# Varying a nanobody against an ArsR family regulator

The target is an ArsR family transcriptional regulator from Candidatus Lokiarchaeota archaeon.

Target sequence: MDNLENITASFLKLLSDPLRLSIIGYLKDNPSSISQIQEDFNLSQSYVSHQLKKLVTAGLIEYVREGKNKIAHIKNENIHKLIGIIKSYVIHLEKQKIQNIANLEKQESIEDFGNFF

Starting nanobody, numbered sequentially: QVQLAETGGGLVQPGGARTLSCAASESISSFLIMGWYRQAPGKPRELVAEIWVDVIPVYGDSLKGRFTISRDNAANTVNLQMNNLAPEDTALYYCNAVQERRGKVSDYWGQGTQVTVSS

Predicted structure:
């Protein structure tokens, strides 16, 4: 129990970086070399390499050799469903905030009309 | 650019059933969320049902058990099966799709299809 919670928390901390989330999403349809990721994200090689190393160490991506190039791949495609569910939940929460604000504004407007009666 | 087209609306007798269908101009697999909202006259638009990442259906509070949402990947549609319809279900029903790319969120809506349950 305690060990699993610590492992889970460490995994969530890995995912709590917007650039790492973006790289994971990019690799869904674009297995890529470090050079391709550098170019598309407009980042230095050392910075991209550092981020990819964290993802490799965590077991989320792996490198596959294609000719002379080393291509980053998502190791287990279920990560995309997991991240997608998290993003969907975040969007769900934001939609509820918008709806709650709209309901409060409508309720306030109805009370104003009720005061005229 | 994404276009959503609803079909299946119309007049229904109380206790009846209806299936609404939403066709998308791109693969429905490209959306994080697809679903249905409705708006009755004088009321705010409310969630009816949606699917997260083709995995998790989510229903509005009062609609559980009567309505079922599903994806049809072959037809590239998201369908809402509505059973045991009552006059309070009369509303304009909108298809909604949410797409995310590199942190940017796009929210798409159809024109809506009217469902009218006679009283």

Every structure here, and every verdict on whether binding strengthens, weakens or holds, is computed rather than measured.

## L32Q, I56V, R102G

What do L32Q, I56V and R102G do to the nanobody? The mutant ranks worse, so the start remains the running best. Originally, L32 in CDR1 lies against target G84 and K87, I56 against target I85, and R102 against target Y26. The replacements add polarity or remove bulk, which may weaken that packing, but the mutant cannot be placed reliably.

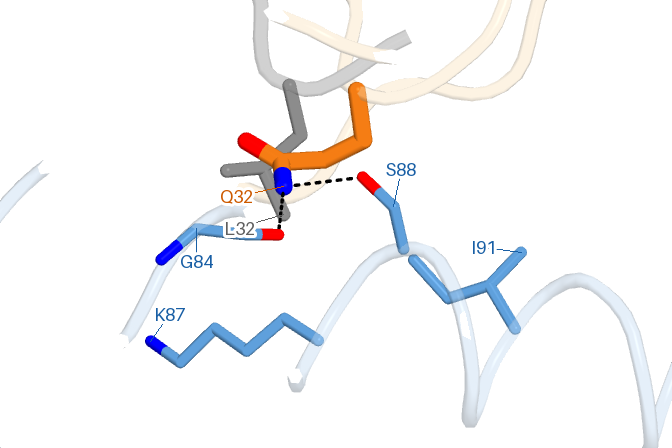
L32Q near target G84 and K87, with the old side chain gray, the new one orange and target residues blue. Only one of the repeated predictions is pictured each time, with dashes for its possible hydrogen bonds; the text goes by what most predictions agree on, which may be fewer bonds.

## I33W, V53S, E100L

How do I33W, V53S and E100L fare? Predicted affinity falls. In the running best, I33 meets target S88 and I91, V53 meets target K81, G84 and I85, and E100 forms a salt bridge with target K87. Leucine cannot keep that charge pair and tryptophan may crowd the helix, though no dependable pose confirms either cause.

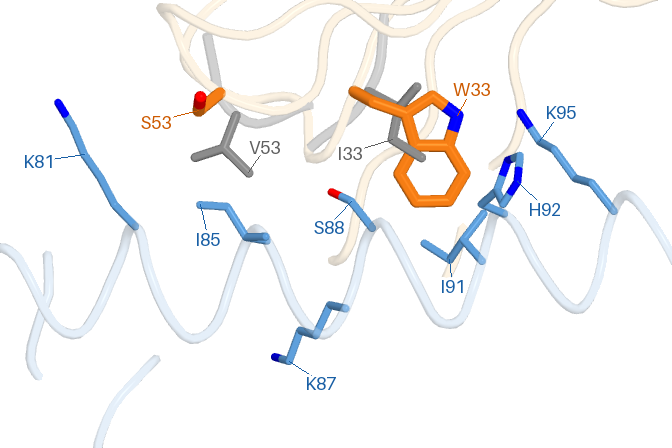
I33W and V53S, overlaid on the earlier pose, near target I85, S88 and I91.

## V53P

What about V53P alone? It is predicted to be deleterious. Proline restricts the CDR2 backbone where valine rests against target K81, G84 and I85. With the mutant's placement uncertain, contacts do not explain the loss.

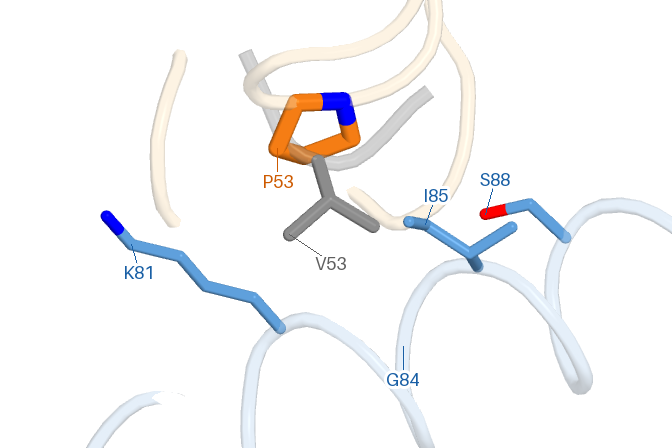
V53P beside target K81, G84 and I85.

## L32F, I56T, V58A

Do L32F, I56T and V58A help? This combination ranks worse and yields no trustworthy pose. A ring replaces the leucine facing target G84 and K87, polar threonine replaces the hydrophobic partner of target I85, and alanine shortens a side chain that only grazes target H92. Their effects cannot be separated.

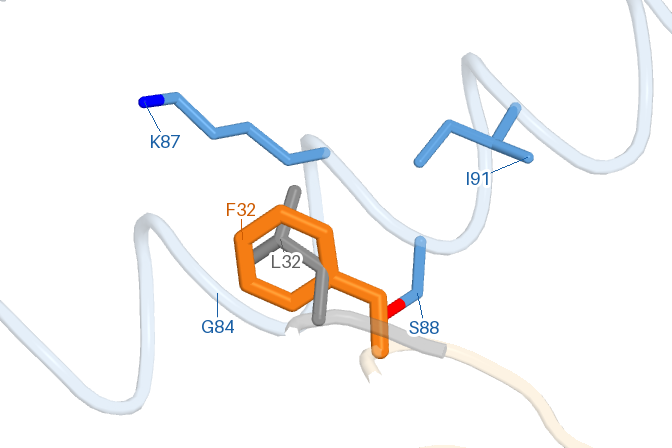
L32F beside target G84 and K87.

## V98P

Does CDR3 accept V98P? Predicted affinity falls, and the binding mode is unresolved. Valine offers a nonpolar surface to target I91. Proline lacks a backbone amide hydrogen and may distort the base of the loop.

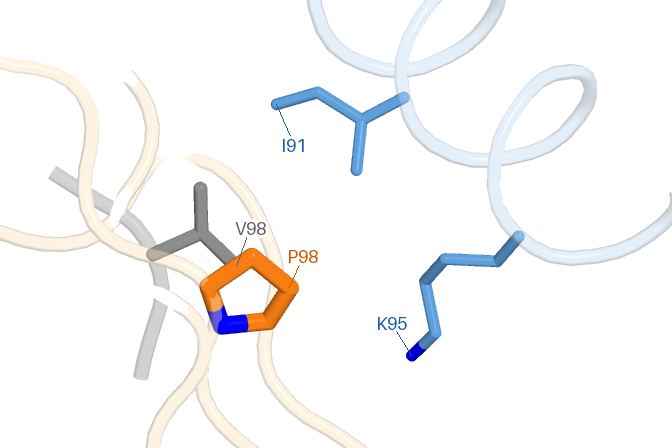
V98P near target I91 and K95.

## L32M, I33R, V55L

What comes of L32M, I33R and V55L? The mutant ranks worse. The original L32 and I33 cover target G84, K87, S88 and I91, while V55 brushes target K81. Charged arginine may suit the nonpolar target I91 poorly, but there is no reliable model of the new contacts.

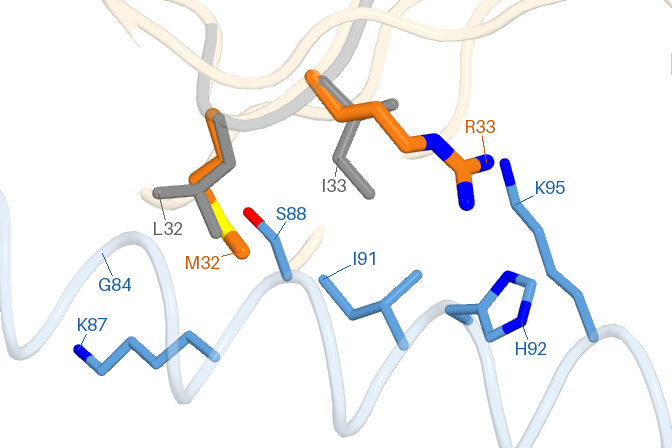
L32M and I33R, overlaid on the earlier pose, near target K87, S88 and I91.

## W52P

What is the effect of W52P? The replacement is predicted to be deleterious, leaving no convincing pose. Tryptophan's broad rings span target S88, Y89 and H92. Proline probably gives up much of that coverage and may also bend CDR2.

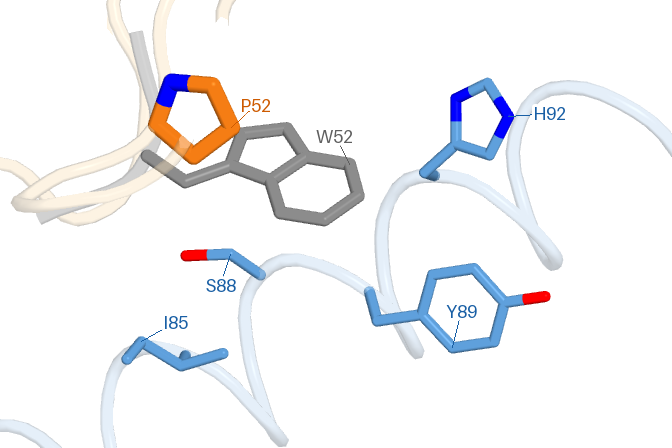
W52P beside target S88, Y89 and H92.

## L32Y

How does L32Y perform by itself? It ranks worse, so the start is still the running best. Leucine lies over target G84, where the absence of a side chain lets the helix come close, and beside target K87. Tyrosine may fit that surface less well, although its position is uncertain.

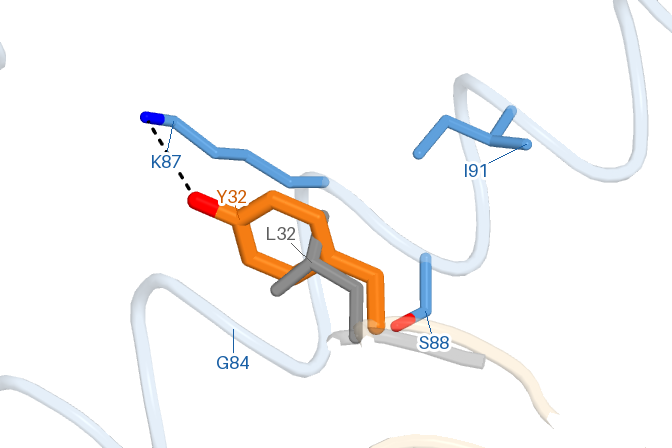
L32Y near target G84 and K87.

## D107M

What does D107M change? Predicted affinity rises sharply, and this mutant becomes the running best. The CDR3 aspartate has no consistent partner, whereas methionine settles against target F113. A flexible, nonpolar chain suits an aromatic ring, and the gain apparently outweighs a lost hydrogen bond between binder N96 and target K95.

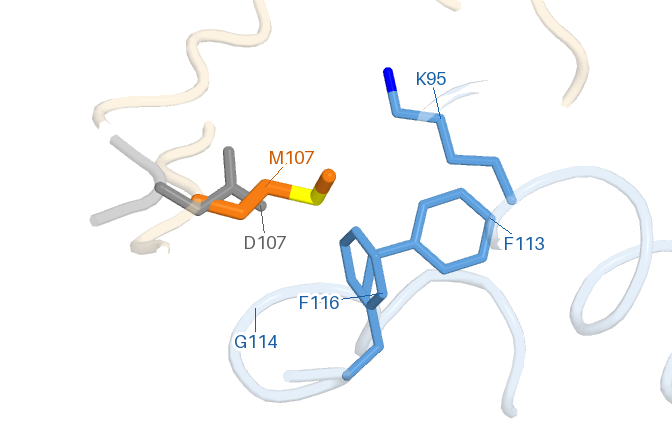
D107M with target K95, F113 and F116.

## L32Y, V53A, R102S

With M107 carried forward, how do L32Y, V53A and R102S do? They rank far worse, with no credible placement. R102 has no steady partner in the running best, so suspicion falls on disturbed packing where L32 and V53 meet the helix around target G84.

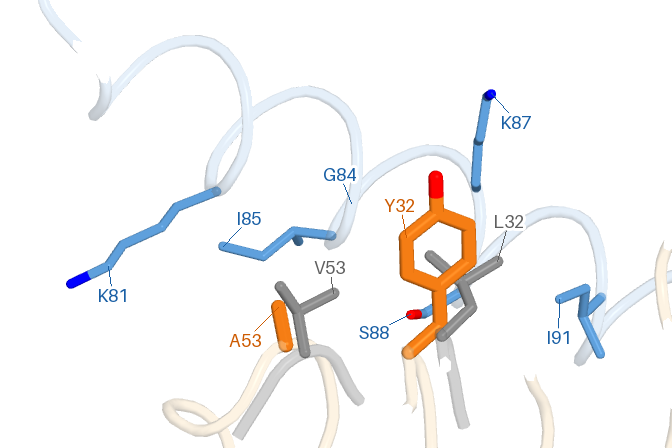
V53A and L32Y near target G84, I85 and K87.

## L32F, V53G, R102H

And L32F, V53G and R102H? Predicted affinity falls steeply. Glycine removes the side chain covering target K81, G84 and I85, phenylalanine enlarges the neighbor of target K87, and histidine replaces an unengaged arginine. Poorer packing is plausible, but the complex is too uncertain to tell.

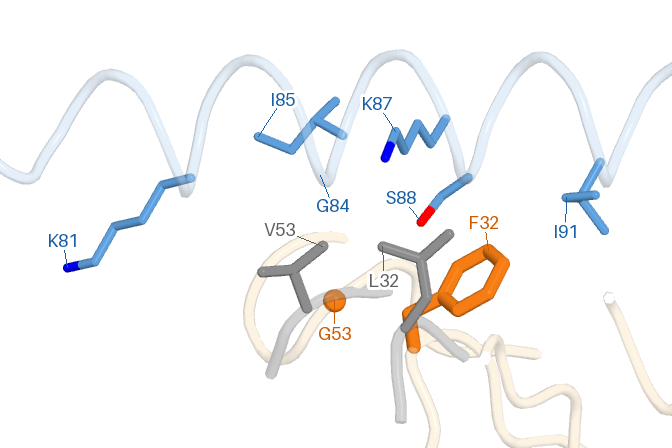
L32F and V53G near target G84, I85 and K87.

## V53P, V55D, E100D

Where do V53P, V55D and E100D lead? The mutant ranks better and becomes the running best. P53 keeps valine's contacts with target G84 and I85 but releases target K81, which now forms a salt bridge with binder D54. Position 55 loses its contact with target I85, and the shorter D100 retains the salt bridge to target K87 with less packing.

The new charge pair may explain the gain, though no single replacement can take credit. Since V53P alone ranks worse in the starting design, its effect seems to depend on context.

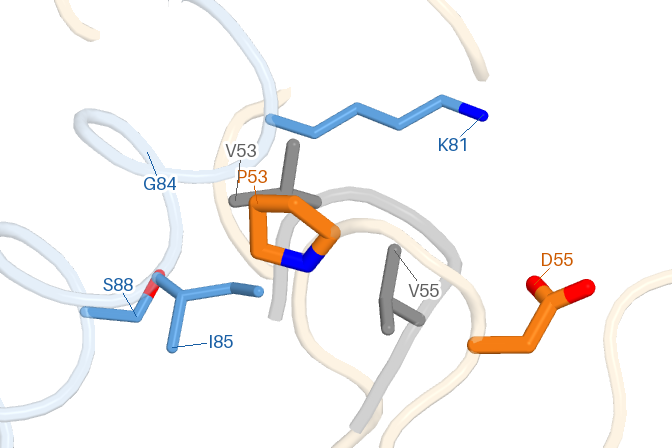
V53P and V55D beside target K81, G84 and I85.

## P53F, I56H, V58F

What happens with P53F, I56H and V58F? Predicted affinity falls. F53 reaches target K81 and G84 and makes a backbone hydrogen bond to target S88, while F58 engages target H92 more fully than valine. However, H56 leaves target I85, and binder D54 loses its bridge to target K81. Those losses may outweigh the added contacts.

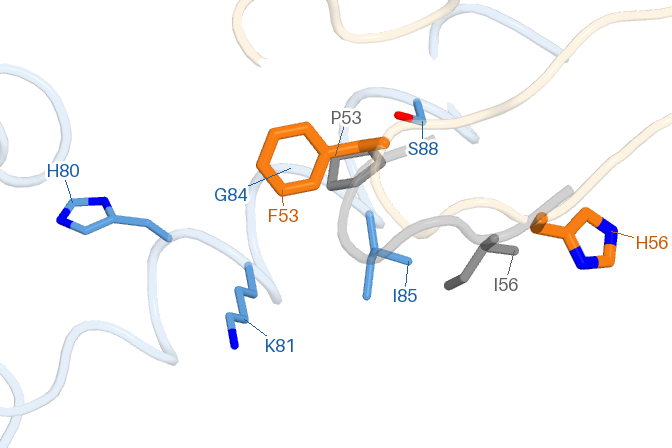
P53F and I56H near target K81, G84 and I85.

## L32S, N96S, V105I

How does the design respond to L32S, N96S and V105I? It ranks far worse and cannot be positioned with confidence. Beforehand, L32 meets target G84 and K87, N96 skims target K95, and V105 contacts target F117. Losing leucine's hydrophobic bulk is one possible cause.

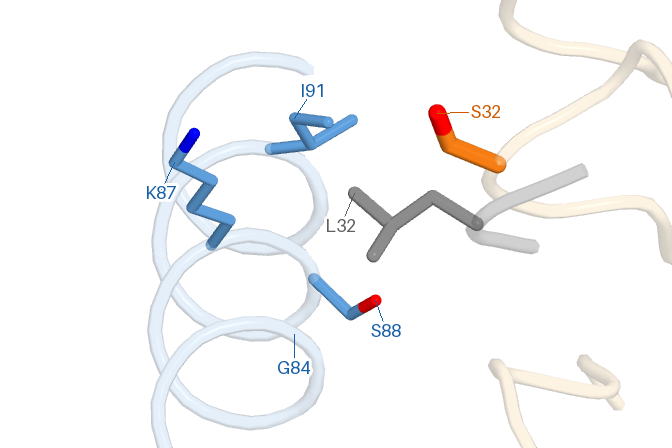
L32S beside target G84 and K87.

## D54E

Does D54E make a difference? It is predicted to be neutral, and the running best keeps D54. The longer glutamate lies against target K81 without the salt bridge, and binder P53 loses contact with target I85. The new packing may compensate, so the bridge itself appears dispensable.

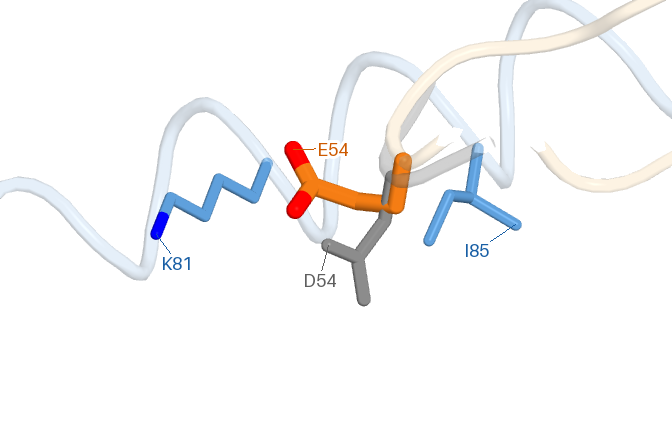
D54E with target K81 and I85.

## P53V, I56F, R102V

What follows from P53V, I56F and R102V? Predicted affinity falls substantially. V53 still covers target G84 and I85, and position 102 remains marginal, but F56 loses isoleucine's hold on target I85. The bridge from binder D54 to target K81 also goes, as does the contact of binder W109 with target E111. As with histidine, a ring at 56 may be the wrong shape.

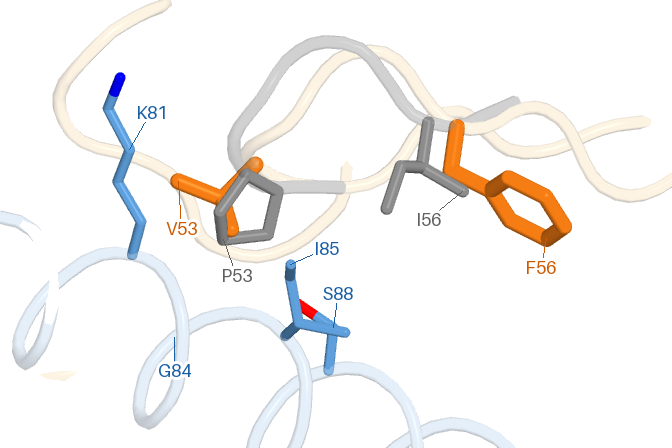
P53V and I56F near target K81, G84 and I85.

## L32A, I33V, R102N

How do L32A, I33V and R102N compare? The mutant ranks far worse. A32 trades packing against target G84 and K87 for a backbone hydrogen bond to target S88, while V33 retains target S88 and I91. N102 gains contact with target G25 and a hydrogen bond to the backbone of target S22. Target K95 switches its hydrogen bond from binder Y37 to N96. The new contacts seemingly cannot repay packing lost at binder positions 32, 53 and 109.

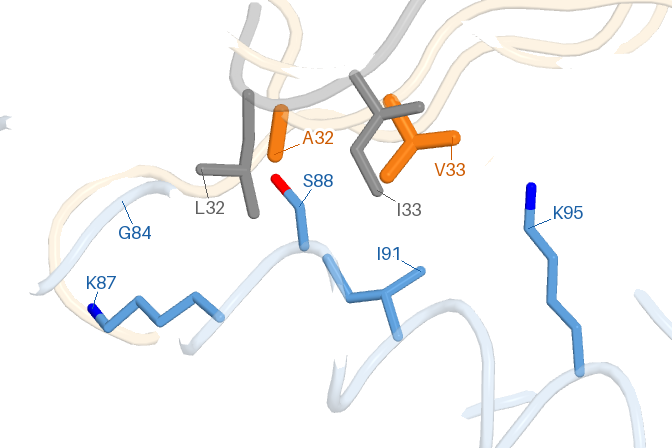
I33V and L32A beside target G84, S88 and I91.

## E50D, V98I, R102Y

What do E50D, V98I and R102Y bring? Together they are predicted to be beneficial, giving a new running best. Arginine only brushes target Y26, D40 and F41. Y102 instead nestles against target S22, G25 and Y26, with a backbone hydrogen bond to S22 and another hydrogen bond to target N30. A ring with a polar tip plausibly suits this mixed surface.

The larger I98 firms up contact with target I91, and D50 preserves the salt bridge to target K95. The pose also shifts, parting binder L32 from target K87, R45 from target E111 and V105 from target F117, so the gain cannot be assigned to tyrosine alone.

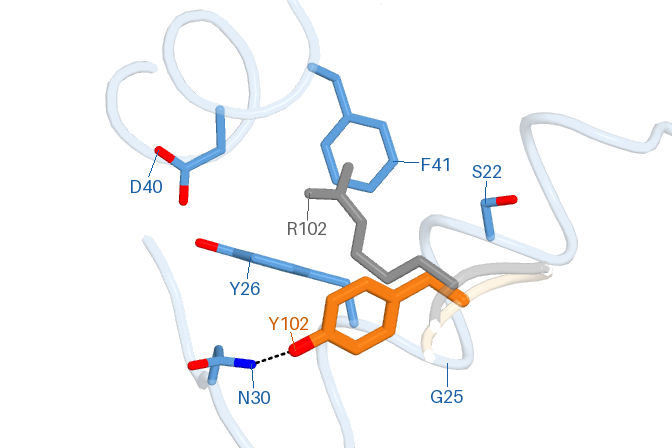
R102Y among target S22, G25, Y26 and N30.

## What the predictions favor

This last mutant is the overall best and ranks far better than the start. It carries E50D, V53P, V55D, V98I, E100D, R102Y and D107M.

Final sequence: QVQLAETGGGLVQPGGARTLSCAASESISSFLIMGWYRQAPGKPRELVADIWPDDIPVYGDSLKGRFTISRDNAANTVNLQMNNLAPEDTALYYCNAIQDRYGKVSMYWGQGTQVTVSS

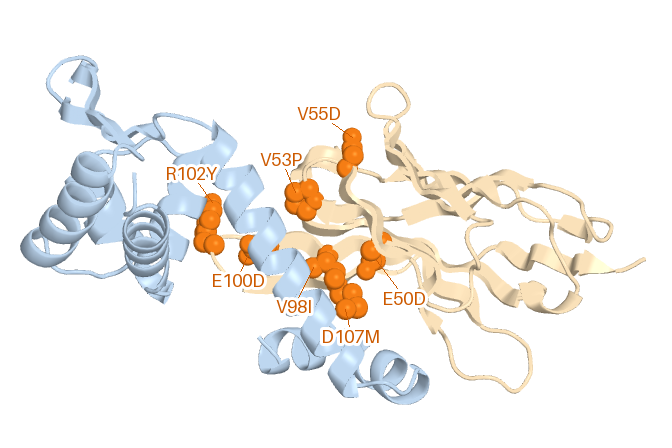
The final complex, with the target pale blue, the binder pale orange and side chains that differ from the start as orange spheres.

The predictions favor nonpolar coverage of the target's helical face from G84 to H92, supplied by binder L32, I33, W52, P53, I56 and I98. Around it, the binder's acidic D54, D100 and D50 pair with target K81, K87 and K95 respectively, and binder Y37 hydrogen-bonds to K95. Methionine at binder position 107 is the only gain isolated to one replacement, although V105 is the residue against target F113 in the final pose. Tyrosine at 102 extends the interface to target S22 through N30 as part of a favored combination.

The models disfavor proline at binder positions 52 and 98, while at 53 it depends on context. Every mutant replacing L32, I33 or I56 ranks worse. Most of those carry several replacements, but the safest reading is to keep these side chains aliphatic and about their present size, avoiding rings, polar groups and truncation.